Substitutions in a minibinder designed against Haloferax ferredoxin

Target, ferredoxin from Haloferax: MFEIAIDRDACDGIFACLARDGRFVEDDDGLATIDPDAAGVVSVERTDERVIALLEGDAEADDDATLAARACPPGAISVREVDA

Starting design, a minibinder of 94 residues: SLYEKRRVLRYFDRMVAIARAGTPESARQVIEVMREMRDFLARVRPGLGERQERATRSIAELFRTGEFDLRDPEDAEAVVEILRYQAKKMVRML

The site centres on the target's stretch from D12 to R20, where a loop carrying I14 and F15 runs into a helix carrying A16, L18 and A19. On one side of this largely hydrophobic surface lie the target's R70, A71 and P73, and on the other is an acidic segment from E26 to D29, followed by G30. The starting design meets the site with its third helix, its fourth helix and the loop between them.

All structures here are computed, and so is every verdict on whether a substitution strengthens binding, weakens it or leaves it alone; nothing is measured. Each mutant is made from, and compared with, the reference, meaning the best design so far. At first that is the starting design.

1. L62Y ranks far worse than the reference. The binder's L62, on helix 3, rests against the ring of target P73, a simple nonpolar contact. With tyrosine there, the complex cannot be modelled with confidence, so there are no new contacts to inspect. A reasonable inference is that the space beside the proline suits a leucine and cannot take a longer, rigid ring tipped with a hydroxyl.

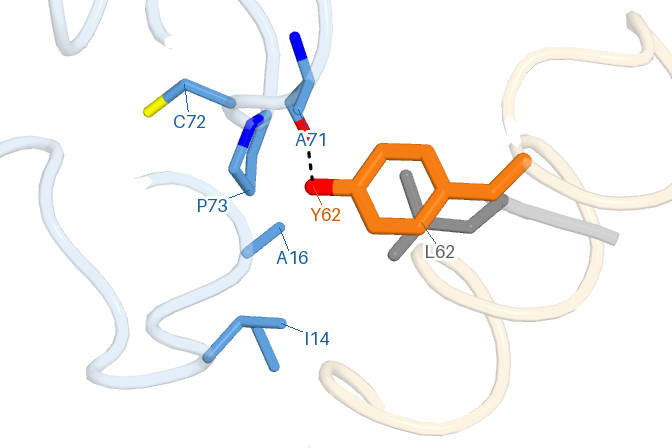
L62Y, with the old side chain in gray, the new one in orange, and target I14, A16, A71, C72 and P73 in blue. Only one of the repeated predictions is pictured each time, with dashes for its possible hydrogen bonds; a bond that most other predictions lack is treated as absent in the text.

2. With I82M, predicted affinity decreases. The binder's I82 projects from helix 4 onto target A16 and A19, whose small side chains let a hydrophobic partner come close to the target helix. Methionine is also hydrophobic, but it is unbranched and more flexible, and this mutant has no reliable placement on the target. In these surroundings, at least, nonpolar character alone seems insufficient to replace the isoleucine.

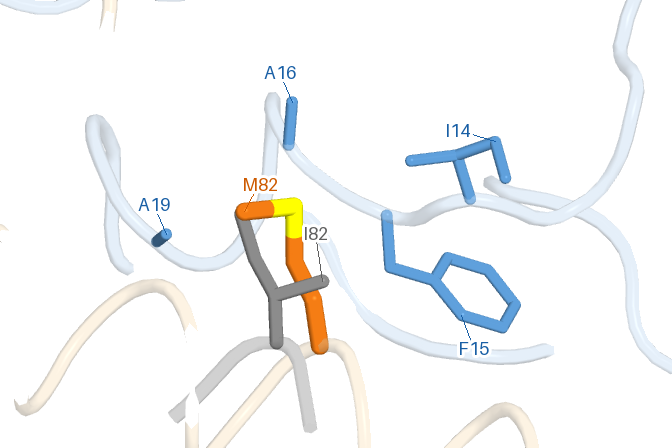
I82M beside target I14, F15, A16 and A19.

3. E67Y ranks worse. In the binder's loop, E67 forms a salt bridge with target R70, lies against R70 and A71, and hydrogen bonds through its backbone to target R20. Tyrosine could in principle keep the backbone bond, but it has no negative charge to offer the arginine. Loss of that pairing is a plausible cause, although the mutant's predicted complex is too uncertain to confirm it.

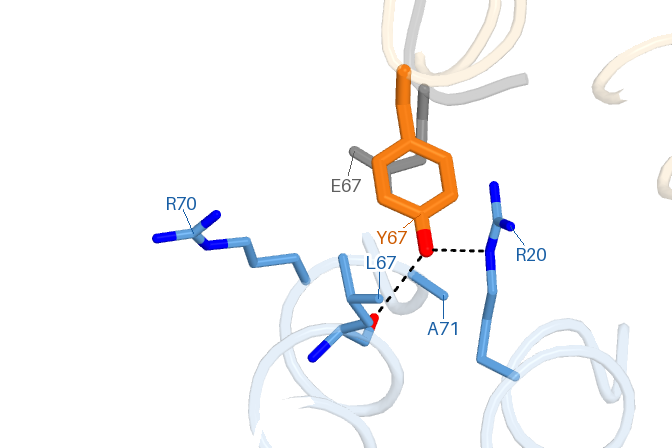
E67Y with target R20, L67, R70 and A71.

4. F68L brings a large decrease in predicted affinity. The binder's F68, next along the loop, touches target A16, R20 and A71, and so spans the two helical parts of the site. No dependable binding mode emerges with leucine. Since both side chains are hydrophobic, what is missing is probably the reach and broad, flat face of the phenyl ring.

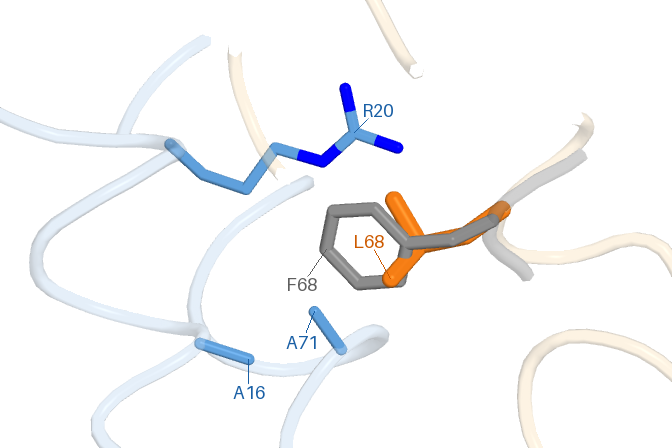
F68L among target A16, R20 and A71.

5. The double mutant I82Q and M93R ranks far worse. Glutamine puts a polar amide where the binder's I82 covers target A16 and A19, while M93, near the end of binder helix 4, has no persistent contact with the target. The model cannot place this mutant securely. An amide facing alanine methyl groups is the more obvious suspect, but the arginine could affect the binder itself, and the two effects cannot be separated.

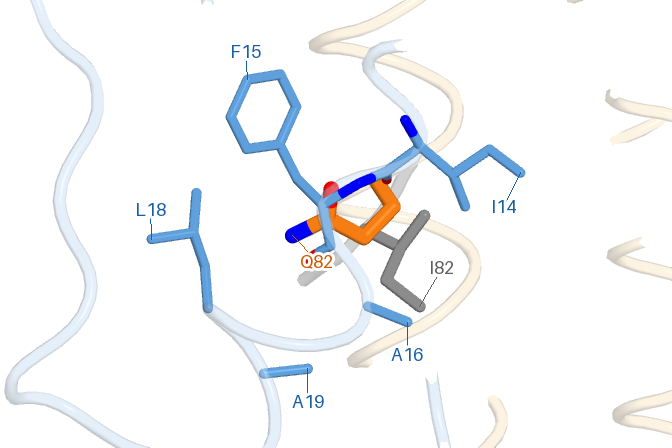
I82Q with target I14, F15, A16, L18 and A19.

6. Y85T leaves predicted affinity about unchanged. On binder helix 4, Y85 lies across target F15 and L18, whereas threonine reaches only F15. The neighbours adjust: binder E81 shifts from target A19 to L18, and binder K89 gains a salt bridge with target E26 while losing its hydrogen bond to the backbone of target G13. These changes may offset one another, and the aromatic ring appears dispensable here. The reference keeps its tyrosine.

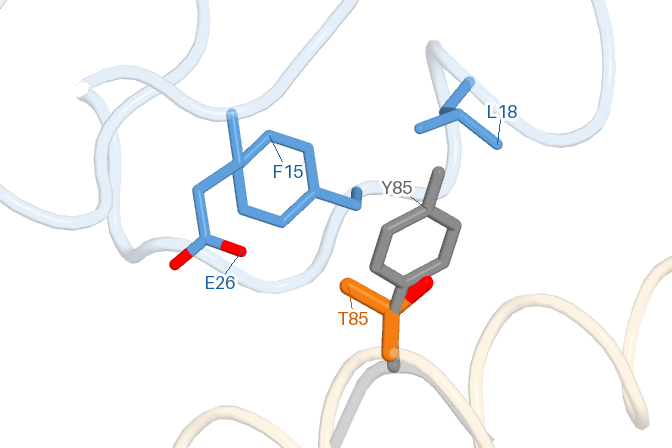
Y85T next to target F15, L18 and E26.

7. R71S combined with Y85T also ranks about level with the reference. Position 71 in the binder's loop makes no lasting contact with the target as either arginine or serine. Binder T85 again keeps target F15 and gives up L18, and the contacts of binder E81 with target A19 and binder K89 with the target G13 backbone disappear. Since Y85T alone fares the same, R71S seems to matter little. Neither substitution is carried forward.

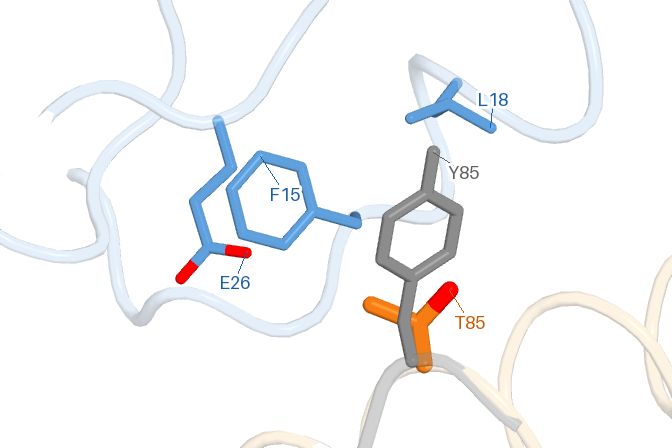
Y85T in the double mutant, with target F15, L18 and E26.

8. Predicted affinity falls sharply for E67I with Y85E, and no trustworthy complex is obtained. Isoleucine removes the binder carboxylate that pairs with target R70. Glutamate at binder position 85 replaces the ring lying on target F15 and L18 with a charge, close to the like charge of target E26. Either substitution could be costly, and neither is tested alone.

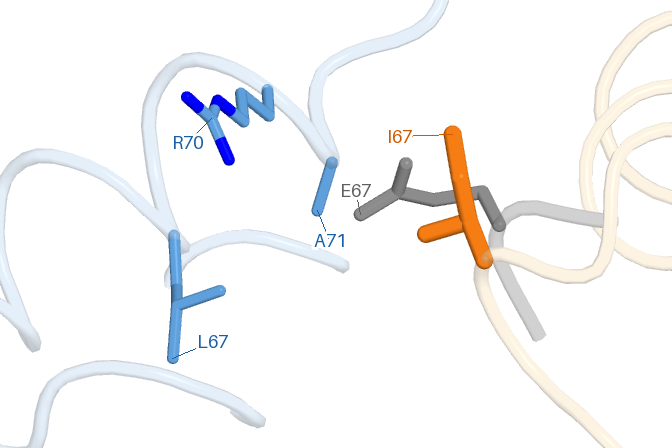
E67I with target L67, R70 and A71.

9. A55L with K89L ranks about the same as the reference. On binder helix 3, A55 only grazes target I14, and leucine makes fuller contact with it. On helix 4, L89 stays against target F15 but cannot reproduce the lysine's hydrogen bonds to the backbone of target G13 and G30. Elsewhere, binder Y85 now touches and hydrogen bonds to target E26, while binder S58 loses its bond to target D12 and binder E81 leaves target A19. Added nonpolar contact may roughly balance the lost interactions. The reference stays as it is.

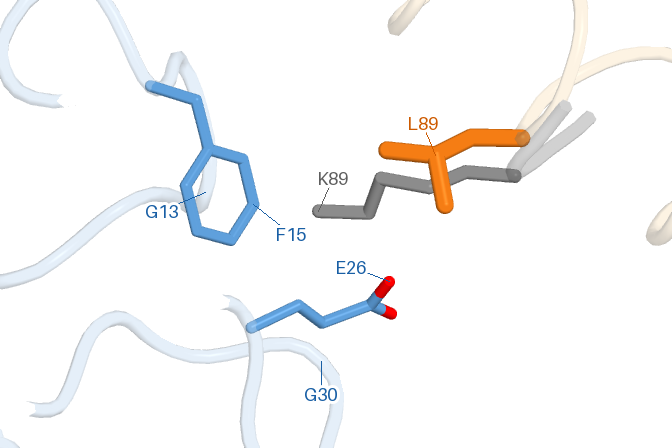
K89L near target G13, F15, E26 and G30.

10. E81F together with I82M increases predicted affinity. The binder's E81 touches only target A19, whereas F81 covers both L18 and A19, a better chemical match for that nonpolar face. Beside it, M82 contacts target F15 and A16 in place of the isoleucine's A16 and A19, and binder Y85 gains contact with target E26. Because I82M alone ranks worse, the phenylalanine appears to make the difference, perhaps by covering A19 as the methionine turns toward F15. Whether E81F would do as well alone is unknown. Both substitutions enter the new reference.

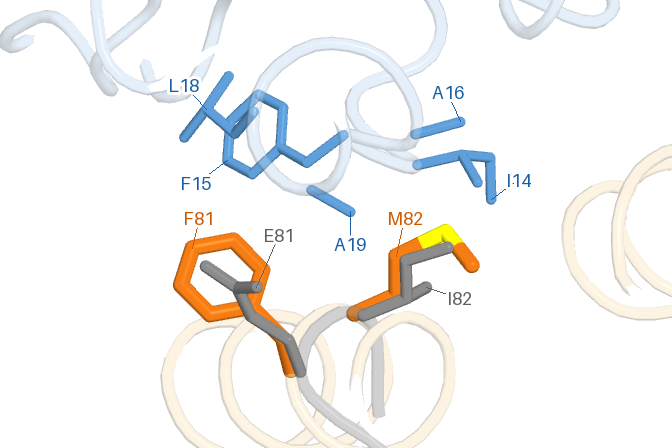
I82M and E81F with target I14, F15, A16, L18 and A19.

11. Q86Y ranks far worse than this new reference. From binder helix 4, Q86 hydrogen bonds to the backbone of target G13 and I14. Such bonds demand a particular distance and direction, because a main chain has little freedom to adapt. The tyrosine mutant yields no convincing arrangement with the target, and I would infer that its bulky ring cannot fit against the loop as the amide does.

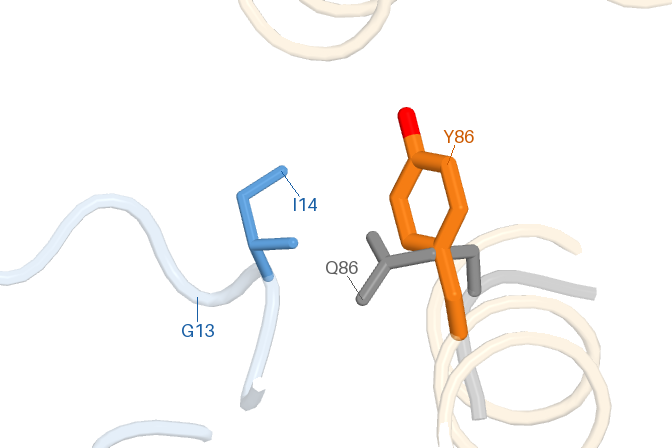
Q86Y beside target G13 and I14.

12. Pairing S58E with E67F greatly decreases predicted affinity. The small S58 on binder helix 3 sits against target I14 and P73 and hydrogen bonds to target D12, so glutamate brings both extra bulk and a negative charge next to an aspartate. Phenylalanine at binder position 67 forfeits the salt bridge to target R70. The mutant's position on the target is unresolved, and the loss cannot be assigned to one substitution.

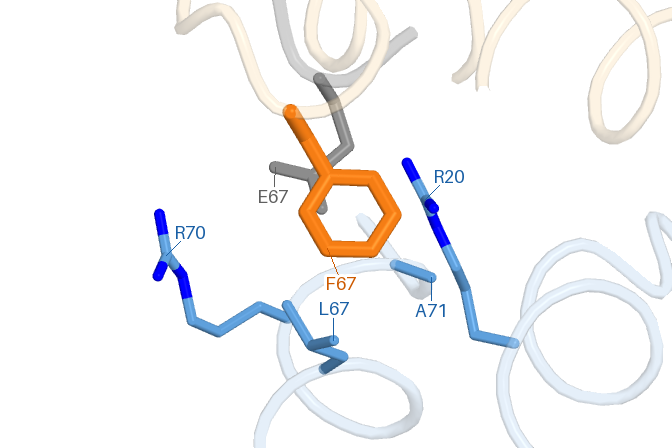
E67F with target R20, L67, R70 and A71.

13. M82T ranks worse. The binder's M82 lies on target F15 and A16, while threonine touches I14 and A16. Further off, binder S58 loses contact with target I14 and binder E67 with target A71, although target E26 gains a hydrogen bond from binder Y85 and a salt bridge from binder K89. The short, partly polar threonine probably fills the centre of the interface less well, and polar gains at the edge do not seem to make up for it.

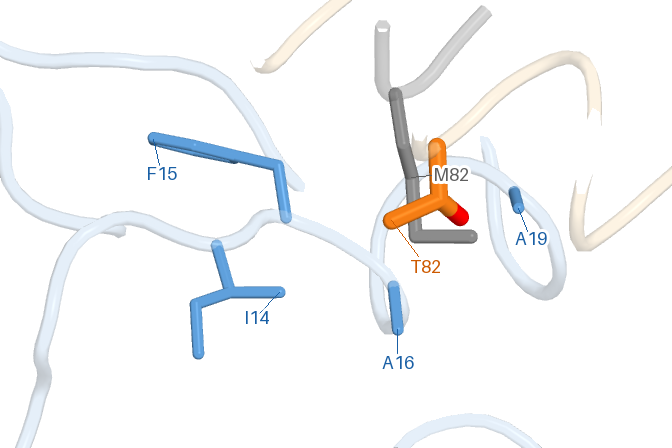
M82T facing target I14, F15, A16 and A19.

14. I59M produces a large increase in predicted affinity. On binder helix 3, I59 scarcely reaches target I14, and the longer methionine settles against it. Binder L62 now meets I14 too, binder E61 reaches target P73, and binder F68 trades target A71 for A19. Hydrogen bonds are lost from binder Q86 to the target G13 backbone and from binder K89 to that of target G30. Closer enclosure of the hydrophobic I14 apparently outweighs these losses, and M59 joins F81 and M82 in the reference.

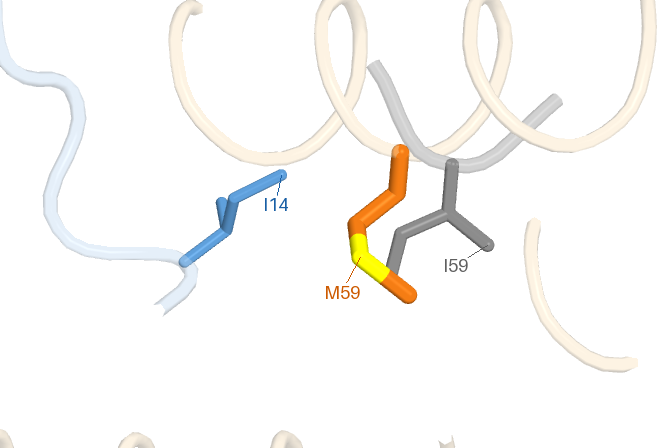
I59M and target I14.

15. K89V ranks better. In the reference, binder K89 hydrogen bonds to the backbone of target G13 and lies along target F15 and G30. Valine gives up the bond, keeps F15 and G30, and also touches target E26. New contacts appear around it: binder R51 and R92 hydrogen bond to the backbones of target G30 and D27, respectively, and binder R54 leans on target D12. A compact side chain may let this end of the binder seat more closely, bringing its arginines to the acidic edge of the site. V89 is carried forward.

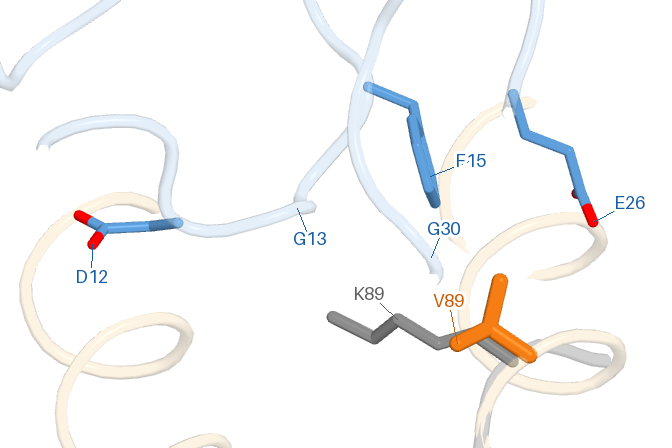
K89V with target D12, G13, F15, E26 and G30.

16. Predicted affinity decreases with R51H. The arginine on binder helix 3 hydrogen bonds to the backbone of target G30, whereas histidine merely brushes target D12. Binder R54 also loses its close packing against D12. Histidine is shorter and mostly uncharged at neutral pH, so it likely lacks both the reach for that backbone and the charge that suits the acidic surroundings.

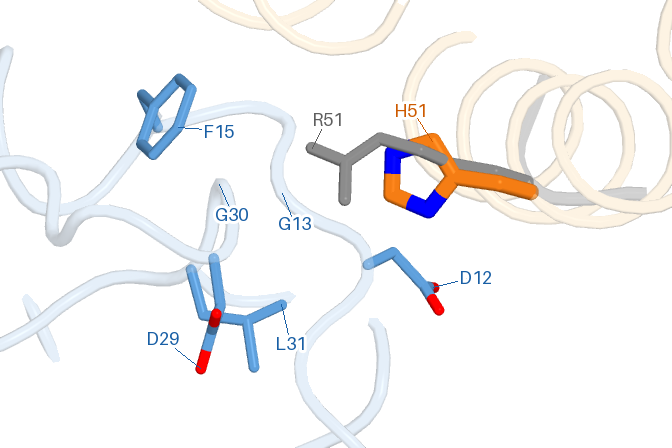
R51H near target D12, G13, F15, D29, G30 and L31.

17. Y85Q with Q86W ranks far worse. Binder Y85 spans target F15, L18 and E26, of which glutamine retains only F15. Tryptophan at binder position 86 lies on target I14 and F15, but without the glutamine's hydrogen bond to the I14 backbone. Binder M59 comes off I14, and binder R54 loses its packing and salt bridge with target D12. The earlier tolerance of Y85T and intolerance of Q86Y suggest that the tryptophan wedges helix 3 away from the target, but neither substitution is isolated here.

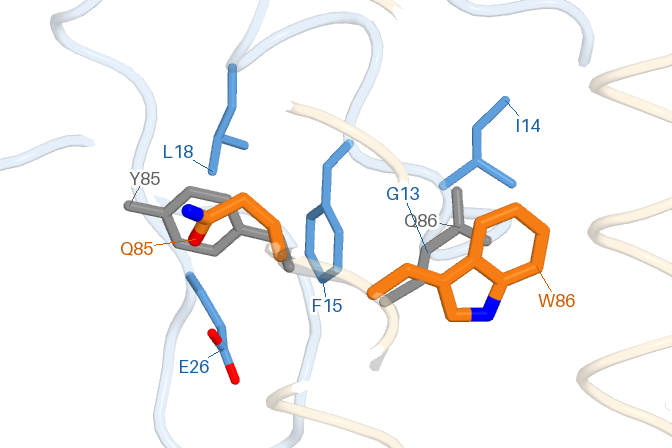
Y85Q and Q86W with target G13, I14, F15, L18 and E26.

18. M82D causes a steep decrease in predicted affinity. In the current reference, binder M82 nestles among target I14, F15, A16 and A19, and with aspartate the model finds no credible way to dock the binder. Burying a short carboxylate there would mean stripping away its water with no positive partner in return. That reading agrees with the milder loss for threonine, which is polar but uncharged.

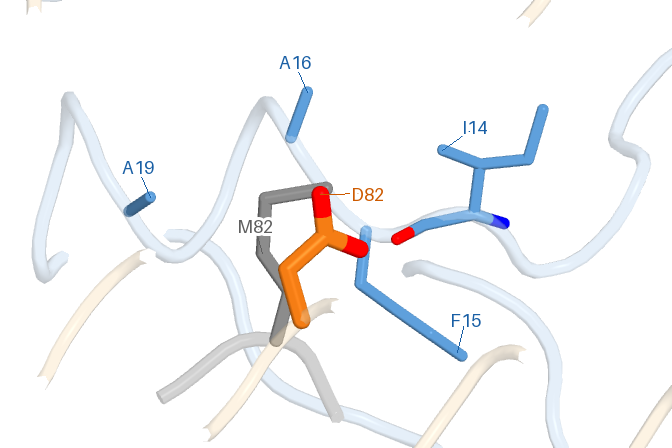
M82D among target I14, F15, A16 and A19.

19. R51H combined with M59W ranks far worse. As before, binder H51 loses the bond to the target G30 backbone and only skims target D12, and binder R54 no longer lies snugly on D12. Binder W59 still contacts target I14, but binder Q86 moves its hydrogen bond from the backbone of target I14 to that of G13 and picks up target F15. The loss exceeds that of R51H alone, so the tryptophan seems to add a penalty. Its bulk may be responsible, though the contacts do not clearly explain it.

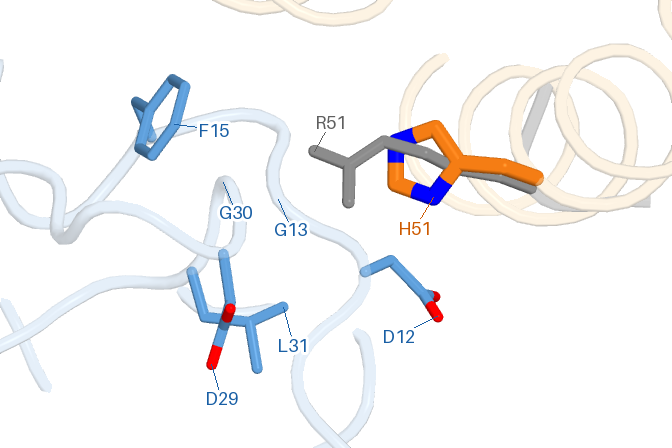
R51H in the double mutant, with target D12, G13, F15, D29, G30 and L31.

The best design overall is mutant 15, which carries I59M, E81F, I82M and K89V. It ranks far better than the starting design, and its interface is predicted with confidence.

Its sequence: SLYEKRRVLRYFDRMVAIARAGTPESARQVIEVMREMRDFLARVRPGLGERQERATRSMAELFRTGEFDLRDPEDAEAVVFMLRYQAKVMVRML

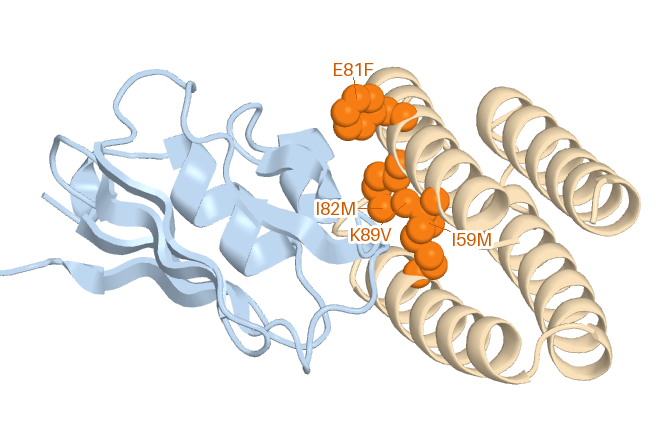
The whole final complex, with the target in pale blue, the binder in pale orange and the side chains that differ from the start as orange spheres.

Against this target, the predictions favor a closely fitted hydrophobic centre. Methionine at binder position 59 and leucine at 62 enclose target I14, with the leucine also covering target P73. Phenylalanine at 68 lies across target A16, A19 and R20. Phenylalanine at 81 covers target L18 and A19, and in its company methionine at 82 fills the space over target I14, F15, A16 and A19. A compact valine is favored at 89, while 85 is more forgiving, accepting threonine for tyrosine in the starting design.

Around that centre, they favor polar side chains matched to the target's backbone and charges. The binder's Q86 bonds to the backbone of target I14, and its small S58 to target D12. Acidic binder residues E67 and D75 face target R70 and R20, respectively. Basic binder residues R51, R54, K88 and R92 face target D12 and the segment from E26 to G30. Among these charged positions, only 51 and 67 are tested by single substitutions, so the case for the others rests on modelled contacts.

The predictions disfavor polar or charged side chains at binder position 82, removal of the acid at 67, leucine in place of the ring at 68, and histidine in place of arginine at 51. They also disfavor large aromatics at 62 and 86, and probably at 59. Extra hydrophobic surface is expected to help where its shape fits the target and it leaves the neighbouring side chains room to reach their partners.